# Mutations in an antibody Fv against a Nocardia alpha/beta hydrolase

The target was an alpha/beta hydrolase from Nocardia.

Target sequence: MTDPATPRPHEPDLHLSIFFHGARLDFAACRTAALHFIQEWHAREHEPVTIVPGPTRGLARLPCERLYLEP

Starting antibody Fv: VH: QVQLVQSGAEVKKPGASVKVSCKAFGYTFTHHIIHWVRQAPGQGLEWVGWIFPYDGKTNYAQKFQGRVTMTRDTSISTAYMELSRLRSDDTAVYYCARFNNDLLGLDIWGQGTMVTVSS VL: DIQMTQSPSSVSASVGDRVTIACRASESIYNLLNWYQQRPGKAPQLLIYAADYLQSGVPSRFSGSGSGTDFTLTINSLQPEDFATYYCQQVAYDPLTFGGGTKLEIK

Computed backbone of the complex, before any changes:
Amino acid sequence: MTDPATPRPHEPDLHLSIFFHGARLDFAACRTAALHFIQEWHAREHEPVTIVPGPTRGLARLPCERLYLEP
Amino acid sequence: QVQLVQSGAEVKKPGASVKVSCKAFGYTFTHHIIHWVRQAPGQGLEWVGWIFPYDGKTNYAQKFQGRVTMTRDTSISTAYMELSRLRSDDTAVYYCARFNNDLLGLDIWGQGTMVTVSS
Amino acid sequence: DIQMTQSPSSVSASVGDRVTIACRASESIYNLLNWYQQRPGKAPQLLIYAADYLQSGVPSRFSGSGSGTDFTLTINSLQPEDFATYYCQQVAYDPLTFGGGTKLEIK
């Protein structure tokens, strides 16, 4: 069953692991939003985002996920 | 036991169509995208497209756009791939494979269906 | 479309050897790279996912490495059952594309 909160049920969810201000943050996002987020994150010269394989159930969705679906 | 079982070999003439079936066992059919991949004799793997059994949404490789149709019947946990206007270079083994969302990979493959297109 | 280039196209090696197979993507695919093993006459089987994670049941002599555009599959202490063709596949962008394959022949 697809996570009903995903904006793209036909896409796999990626587990993103982010280091920000000394804290580790973990989110789920559909593949399109996740990859767009990573591109913007790296453009700001932050620590690289890690894509972690494994189940994404129980992870919060990436904040503003739907905004990352747009160019 | 999680498995995908495909229909038997087909011999077709140029211009005909073929429809290959792929029946899923041992997992929730609607939760995983089914990919179709083909392999011409002695050649590598070529991605044809995918279908999401939950809603029937599809995505096809550009090369096959207009000639391939992927469908499914959720009542019998079966995916189908139909390829029309067959040519001799469509001769290949056609595989269905389950995309595992946790691994982000094709973890279960059907046994393959040989489709031979000859005059 | 992402072009996936594998090298070498074939390799011949002896039991006990270390073999390395390369795969290069035409643009960054992060760690979204899989390796498949296909024995003659059989369907492919998932060997490695996310560049360096071994699928269940895969012997520890197999390992993957790389990220971005350059990836490798390494087989330590080659065994007779490792005779097969190996394919990489990117899963970052549709269409999901495979490398051309590397045929491993055991002397």
């Amino acid at each position: 069953m697809t996570d009903p909160a995903t904006p793209r049920p036909h896409e796999p969810d990626l587990h993103l692991s982010i280091f920000f201000h000394g804290a580790r943050l973990d989110f789920a996002a559909c593949r399109t939003a996740a990859l767009h987020f990573i591109q913007e994150w790296h453009a700001r010269e932050h620590e690289p985002v890690t894509i972690v394989p494994g189940p994404t159930r129980g992870l919060a969705r990436l904040p503003c996920e739907r905004l990352y679906l747009e160019p | 036991q999680v498995q995908l079982v495909q229909s038997g070999a087909e011999v077709k003439k140029p211009g005909a169509s073929v429809k290959v079936s792929c029946k899923a066992f041992g997992y929730t059919f609607t939760h995983h995208i089914i990919h179709w991949v083909r392999q011409a004799p002695g050649q590598g793997l070529e991605w044809v497209g995918w279908i999401f059994p939950y809603d029937g949404k599809t995505n096809y490789a550009q090369k096959f756009q207009g000639r391939v149709t992927m469908t499914r019947d959720t009542s019998i946990s079966t995916a189908y791939m139909e390829l029309s206007r067959l040519r001799s270079d469509d001769t290949a083994v056609y595989y269905c494979a389950r995309f595992n969302n946790d691994l982000l990979g094709l973890d279960i493959w059907g046994q393959g269906t040989m489709v031979t297109v000859s005059s | 479309d992402i072009q996936m280039t594998q090298s070498p196209s074939s390799v011949s090696a002896s039991v006990g050897d270390r073999v390395t197979i390369a795969c290069r993507a035409s643009e960054s695919i992060y760690n979204l790279l899989n390796w498949y093993q296909q024995r003659p006459g059989k369907a492919p089987q998932l060997l490695i996912y996310a560049a360096d994670y071994l699928q269940s049941g895969v012997p520890s002599r197999f390992s993957g490495s790389g990220s971005g555009t350059d990836f490798t599959l390494t087989i330590n202490s080659l065994q007779p059952e490792d005779f097969a063709t190996y394919y990489c596949q990117q899963v970052a962008y549709d269409p999901l594309t495979f490398g051309g394959g590397t045929k491993l022949e055991i002397k």

Every structure and binding change I describe came from a model's prediction of the interface, and none was measured.

Round 1. The L:Y93S variant was predicted to bind more strongly than the starting design. (H: and L: mark the binder's heavy and light chains, each numbered sequentially; target residues have no prefix.) In CDR-L3, the tyrosine had rested against L35 on a target helix, whereas the serine only grazed R31. The contacts didn't explain the gain, though a small side chain may have suited this loop better. L:Y93S was carried forward.

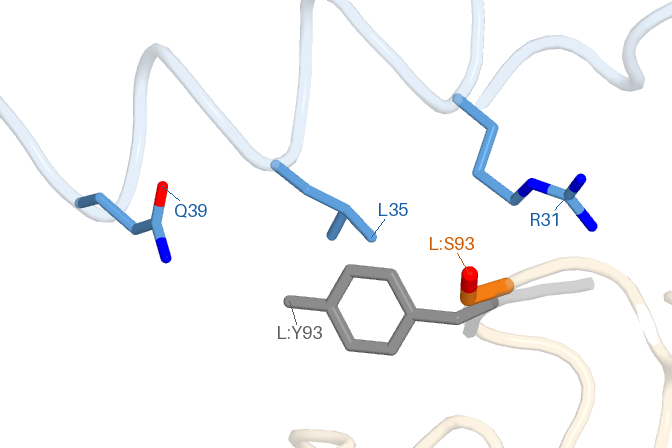
L:Y93S is shown near target R31, L35 and Q39, with the old side chain gray, the new one orange and target residues blue. Throughout, dashed lines are the polar contacts of just the one model drawn; the text counts only contacts that most of the models share.

Round 2. H:K57Y with L:A92W left the binder's predicted hold on the target far looser than that of the running best. H:K57 in CDR-H2 had lain against target H10, and the backbone of L:A92 had hydrogen-bonded to R31. With two new aromatic side chains, the binder could not be placed reliably. Crowding was plausible, but I couldn't assign it to either site.

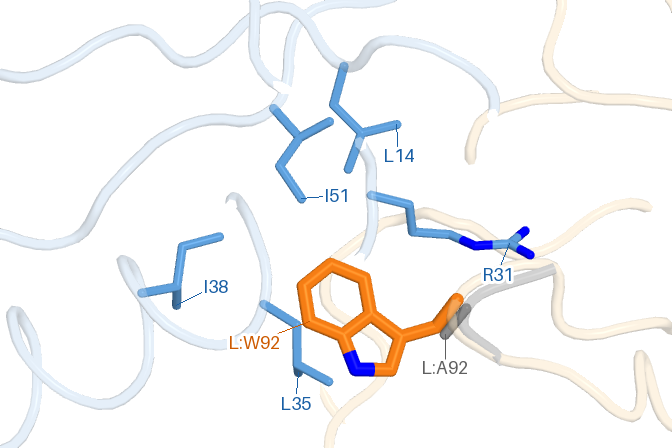
L:A92W is shown with target L14, R31, L35, I38 and I51.

Round 3. I'd call L:N31D a loser for predicted binding, by a wide margin. This CDR-L1 asparagine had hydrogen-bonded to the backbone of target I51. The aspartate made no lasting contact, the binder shifted, and L:Y30 lost its packing on I51. Aspartate has nearly the same shape but lacks the amide's hydrogen-bond donor, which this target strand probably required.

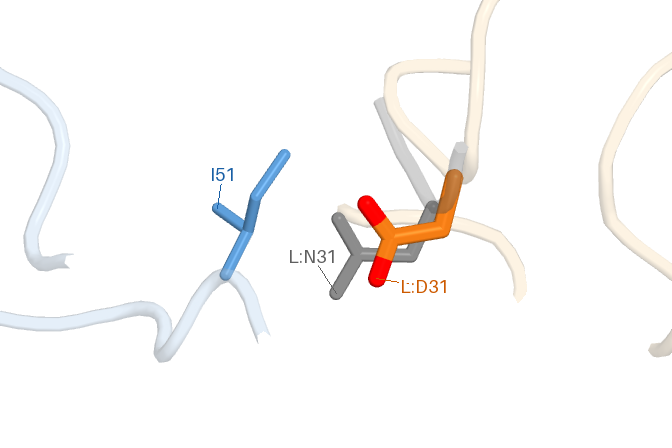
L:N31D is shown beside target I51.

Round 4. The variant with L:A92V and L:S93Q lost a great deal of predicted affinity. The valine kept the backbone hydrogen bond to target R31, while the glutamine gave up the serine's faint touch on that residue. So small a change in contacts hardly accounted for the result. Perhaps this stretch of CDR-L3 accommodated larger side chains poorly.

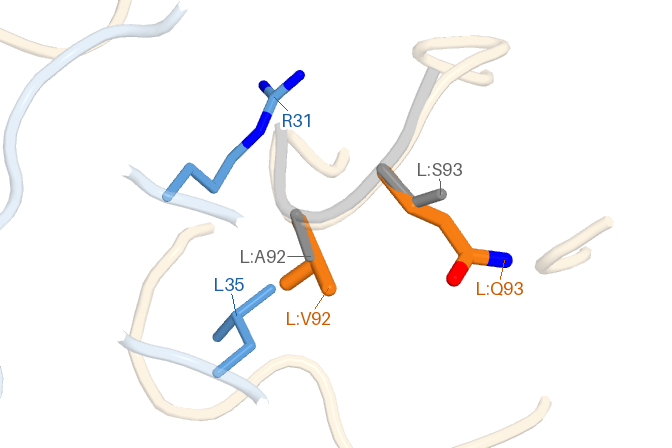
L:A92V and L:S93Q appear with target R31 and L35.

Round 5. When H:D102F was introduced, modelled binding weakened sharply. The CDR-H3 aspartate had nestled against target G54 and P55, with a main-chain hydrogen bond to G54 and a salt bridge to R57. The phenylalanine variant gave no trustworthy complex. I inferred that a short, charged side chain suited this target loop better than a bulky nonpolar one.

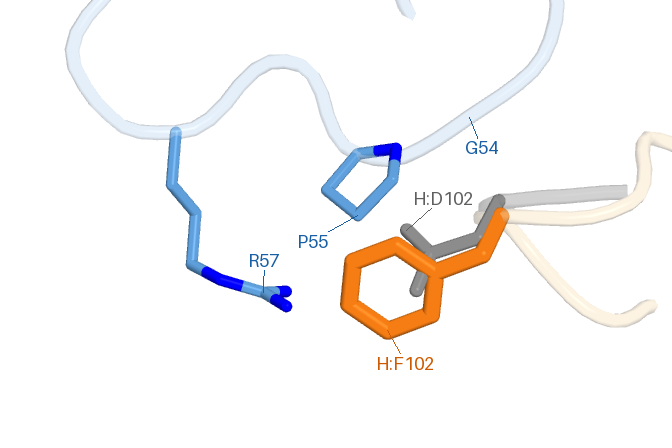
H:D102F is overlaid on the earlier design's pose, near target G54, P55 and R57.

Round 6. L:S93E with L:D94E seemed to diminish computed affinity. L:E94 preserved the aspartate's salt bridge to target R31, but L:E93 made no stable contact, and the backbone hydrogen bond from L:A92 to R31 disappeared. That suggested the loop's geometry around the arginine mattered as well as its charge, although either mutation could have disturbed it.

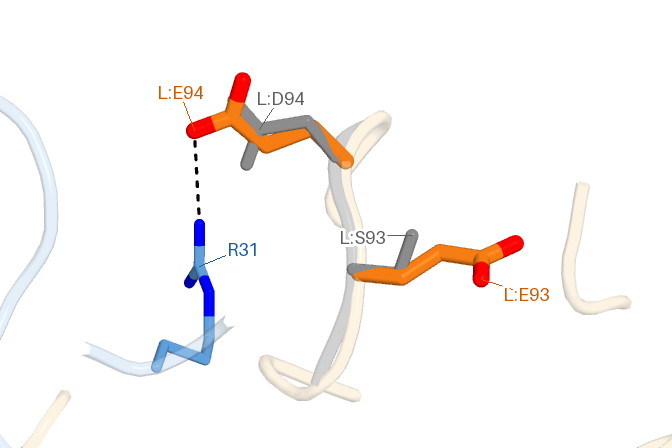
L:S93E and L:D94E are shown with target R31.

Round 7. The L:D94T variant was expected to bind far less strongly than the running best. The mutation removed the carboxylate that had paired with target R31, and the model no longer settled on a binding arrangement. Threonine can form hydrogen bonds but carries no charge, so this single change pointed to the salt bridge as an anchor.

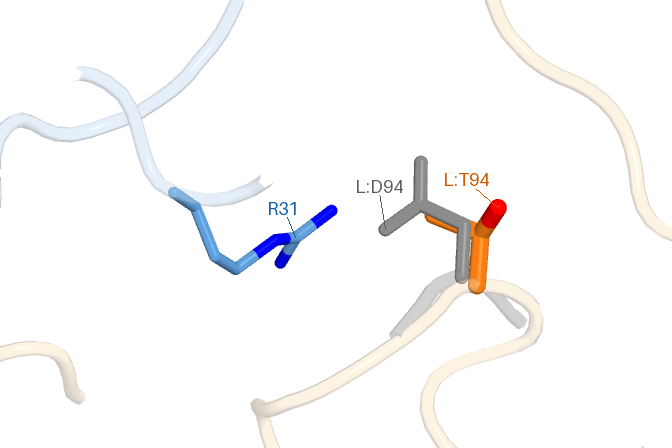
L:D94T is placed on the earlier design's pose beside target R31.

Round 8. L:D94T with L:L96F left the modelled grip on the target much looser. L:L96, also in CDR-L3, had only brushed R31, while L:D94 had supplied the salt bridge. The binder's position was again uncertain. Since L:D94T had done similar harm alone, I could say only that the phenylalanine failed to rescue it.

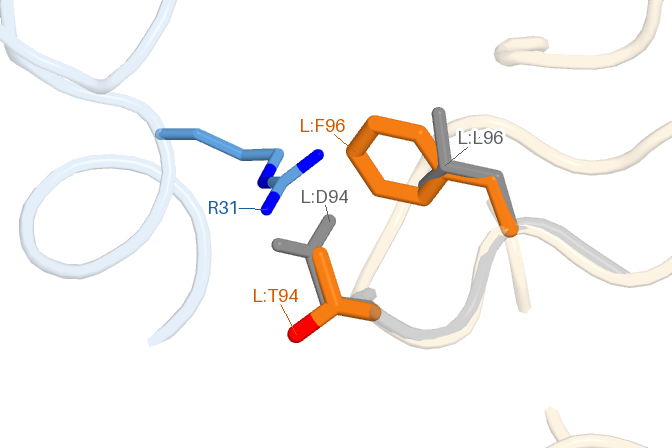
L:D94T and L:L96F are overlaid on the earlier design's pose near target R31.

Round 9. I'd call H:N101M with L:A92Q a heavy loser for predicted binding. H:N101 in CDR-H3 had made glancing contact with target P12, and L:A92 had held R31 through its backbone. No dependable complex emerged to show the new contacts. Both side chains had grown longer, and either might have been hard to fit.

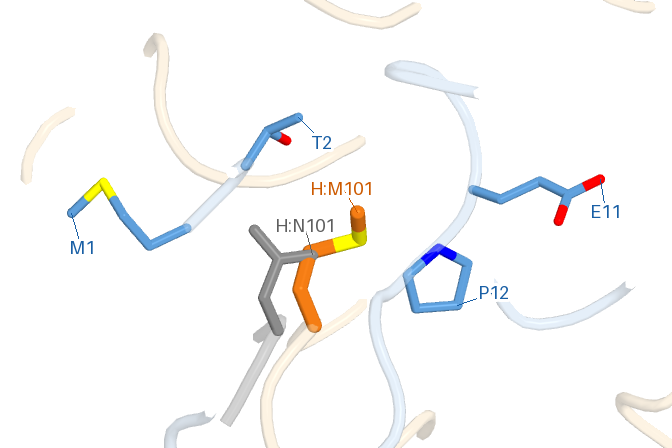
H:N101M appears with target M1, T2, E11 and P12.

Round 10. The variant with H:T30I and L:A92L lost much of its computed affinity. H:T30 in CDR-H1 had made no regular contact with the target, unlike L:A92 with its bond to R31, and the variant had no well-defined binding position. I suspected the leucine, since every enlargement of L:A92 had accompanied a large loss, but none had been tested alone.

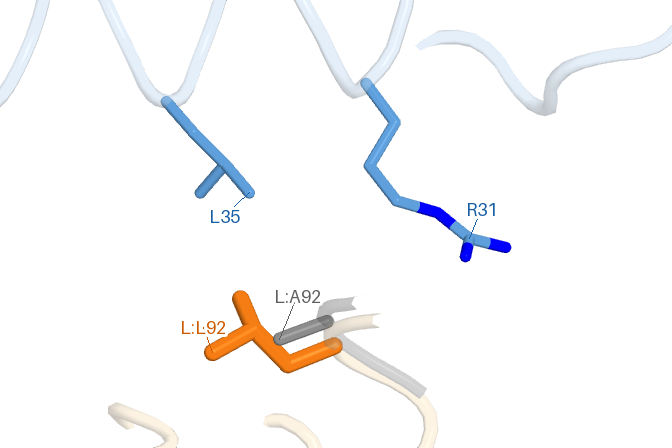
L:A92L is shown near target R31 and L35.

Round 11. When H:Y54K and L:V91I were introduced, predicted binding improved greatly. Neither tyrosine nor lysine at H:54, in CDR-H2, touched the target consistently, and L:I91 kept the valine's backbone hydrogen bond to R31. The differences lay elsewhere. H:N101 now packed against target D13 and hydrogen-bonded to its backbone, and L:L32 reached L14, while H:L104 let go of P12. The larger isoleucine may have adjusted how the loops sat together, or the lysine's charge may have helped from a distance. Both mutations joined L:Y93S in the running best.

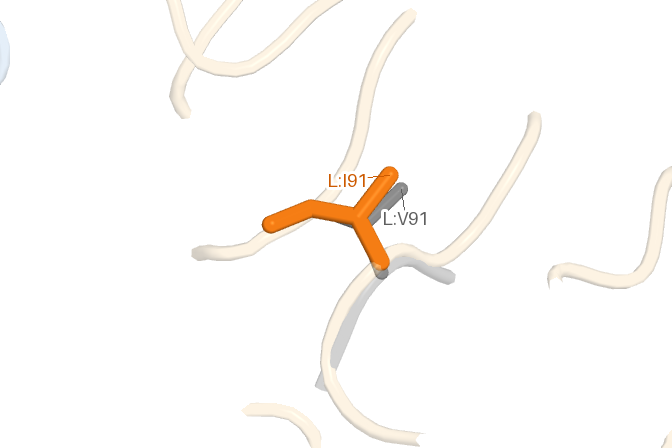
L:V91I is shown, with no target residue near enough to draw.

Round 12. H:D55T with H:D102L seemed to diminish predicted affinity severely. In the running best, H:D55 in CDR-H2 had touched and hydrogen-bonded to target H10, while H:D102 had engaged G54 and P55. Without the two aspartates, the binder had no convincing placement. This fitted the earlier result for a nonpolar residue at H:102, though the change beside H10 could also have contributed.

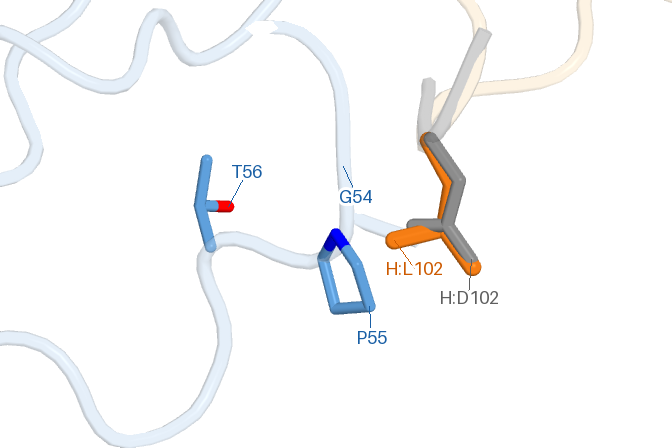
H:D102L is laid onto the earlier design's pose with target G54, P55 and T56.

Round 13. The variant with H:H31F and L:N31D was predicted to bind much less strongly. The phenylalanine in CDR-H1 leaned on target M1, as the histidine had. The aspartate, however, only skimmed I51 where the asparagine had formed a hydrogen bond, and H:N101 lost its contacts with D13. L:N31D was the likelier cause, having already been costly alone.

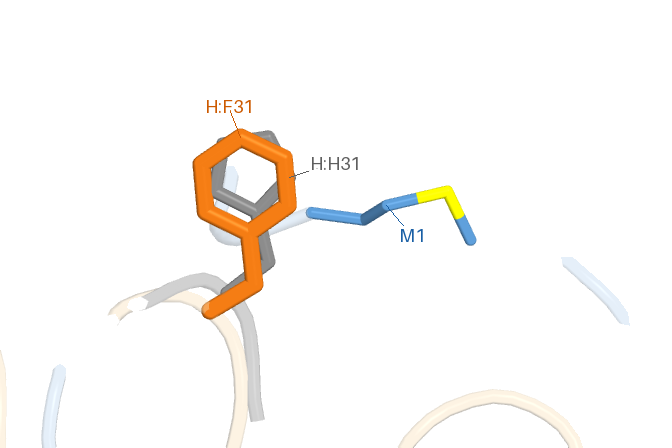
H:H31F is shown beside target M1.

Round 14. H:K54E with L:I91T left the computed hold far looser than that of the running best. H:54 still had no steady partner on the target, and L:T91 retained the backbone bond to R31. Yet H:N101 released D13 and H:L104 returned to P12, partly reversing round 11. These positions apparently acted indirectly, but I couldn't separate the charge reversal at H:54 from the smaller, more polar side chain at L:91.

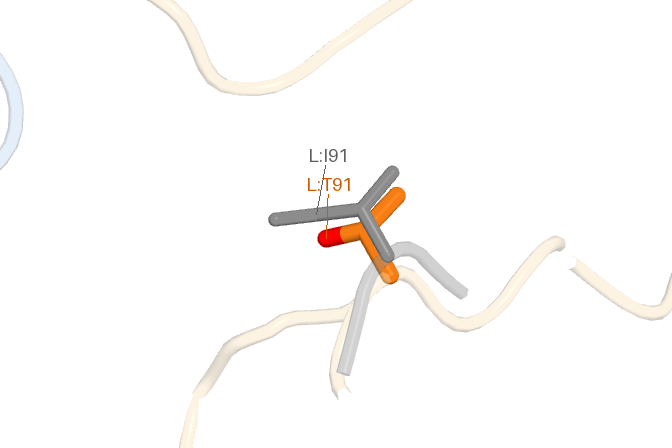
L:I91T appears with no target residue close enough to include.

Round 15. I'd call H:F52S with L:D52S a winner for predicted binding. In CDR-H2, the phenylalanine had pressed against target H10, which the serine scarcely reached. In CDR-L2, neither residue at L:52 made a persistent target contact. No new contact explained the gain; less bulk near H10 or the removal of a negative charge might have helped. Both mutations were carried forward.

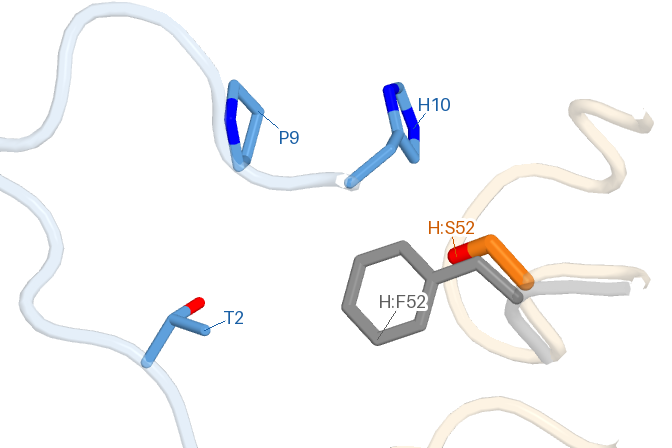
H:F52S is shown with target T2, P9 and H10.

Round 16. The variant with H:N101A and L:N31W suffered a large loss of predicted affinity. Each asparagine had hydrogen-bonded to the target's backbone, H:N101 at D13 and L:N31 at I51, and without them the complex could not be modelled with confidence. Alanine has no polar side chain, and tryptophan was probably too large to take an amide's place. Their separate costs remained unknown.

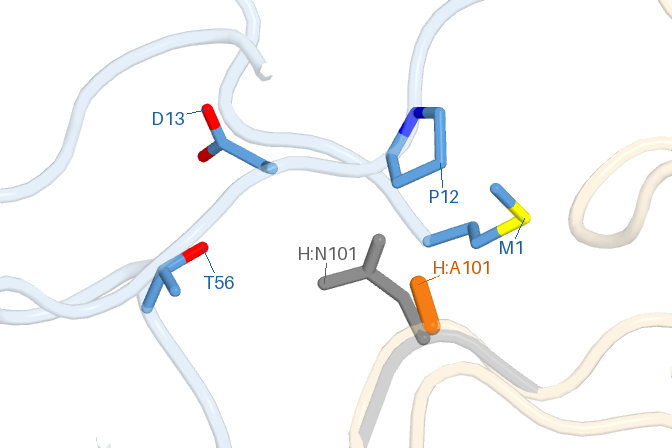
H:N101A is superimposed on the earlier design's pose near target M1, P12, D13 and T56.

Round 17. When L:N31V and L:L32F were introduced, modelled binding weakened greatly. Next to the hydrogen bond from L:N31, L:L32 had sat against a hydrophobic patch formed by target L14, L35 and I51. The variant's contacts were too uncertain to read. A valine side chain could not supply that bond, and the rigid phenylalanine ring may have fitted the patch less well than leucine.

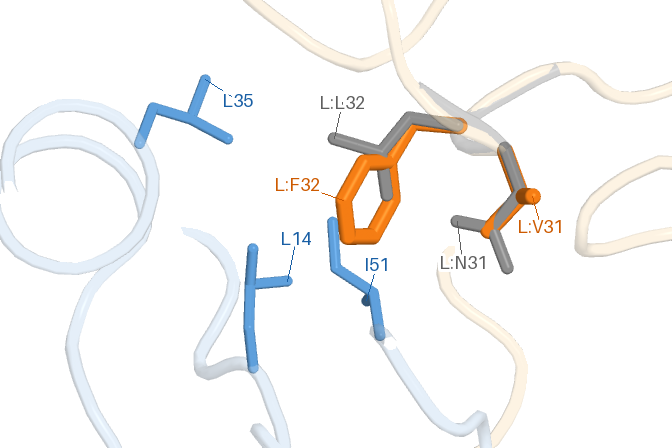
L:N31V and L:L32F are laid onto the earlier design's pose with target L14, L35 and I51.

The best design overall was that of round 15, carrying H:F52S, H:Y54K, L:D52S, L:V91I and L:Y93S. It was predicted to bind far more strongly than the starting design, and its interface was modelled with confidence.

Its sequence was: VH: QVQLVQSGAEVKKPGASVKVSCKAFGYTFTHHIIHWVRQAPGQGLEWVGWISPKDGKTNYAQKFQGRVTMTRDTSISTAYMELSRLRSDDTAVYYCARFNNDLLGLDIWGQGTMVTVSS VL: DIQMTQSPSSVSASVGDRVTIACRASESIYNLLNWYQQRPGKAPQLLIYAASYLQSGVPSRFSGSGSGTDFTLTINSLQPEDFATYYCQQIASDPLTFGGGTKLEIK

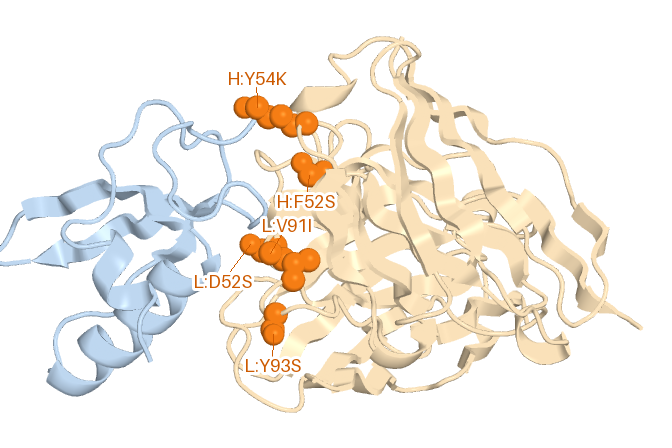
The whole final complex is shown with the target pale blue, the binder pale orange and the side chains that differ from the start as orange spheres.

So what did this target want from a binder? The predictions most clearly favored three polar residues, each tested by a single mutation: aspartate at L:94 to pair with R31, asparagine at L:31 to bond to the backbone of I51, and aspartate at H:102 against G54 and P55. Asparagine at H:101, bonding to the backbone of D13, had support only from paired changes.

Around these, the favored design laid L:Y30 and L:L32 across the hydrophobic surface of L14, L35, I38 and I51, with H:L104 on L14 and H:F99 on P12. L:Y49, L:A50 and L:Y53 covered P53, while H:I33, H:W50, H:D55 and H:K57 surrounded H10. Most of those residues were never varied.

In CDR-L3, the predictions favored isoleucine at L:91, in company with lysine at H:54, followed by small residues at L:92 and L:93. They also favored serines at H:52 and L:52, as a pair. They argued against removing the charge at L:94, replacing the amide at L:31 or putting a large nonpolar residue at H:102 and, less conclusively, against adding bulk at L:92 and L:93, where the loop met target R31.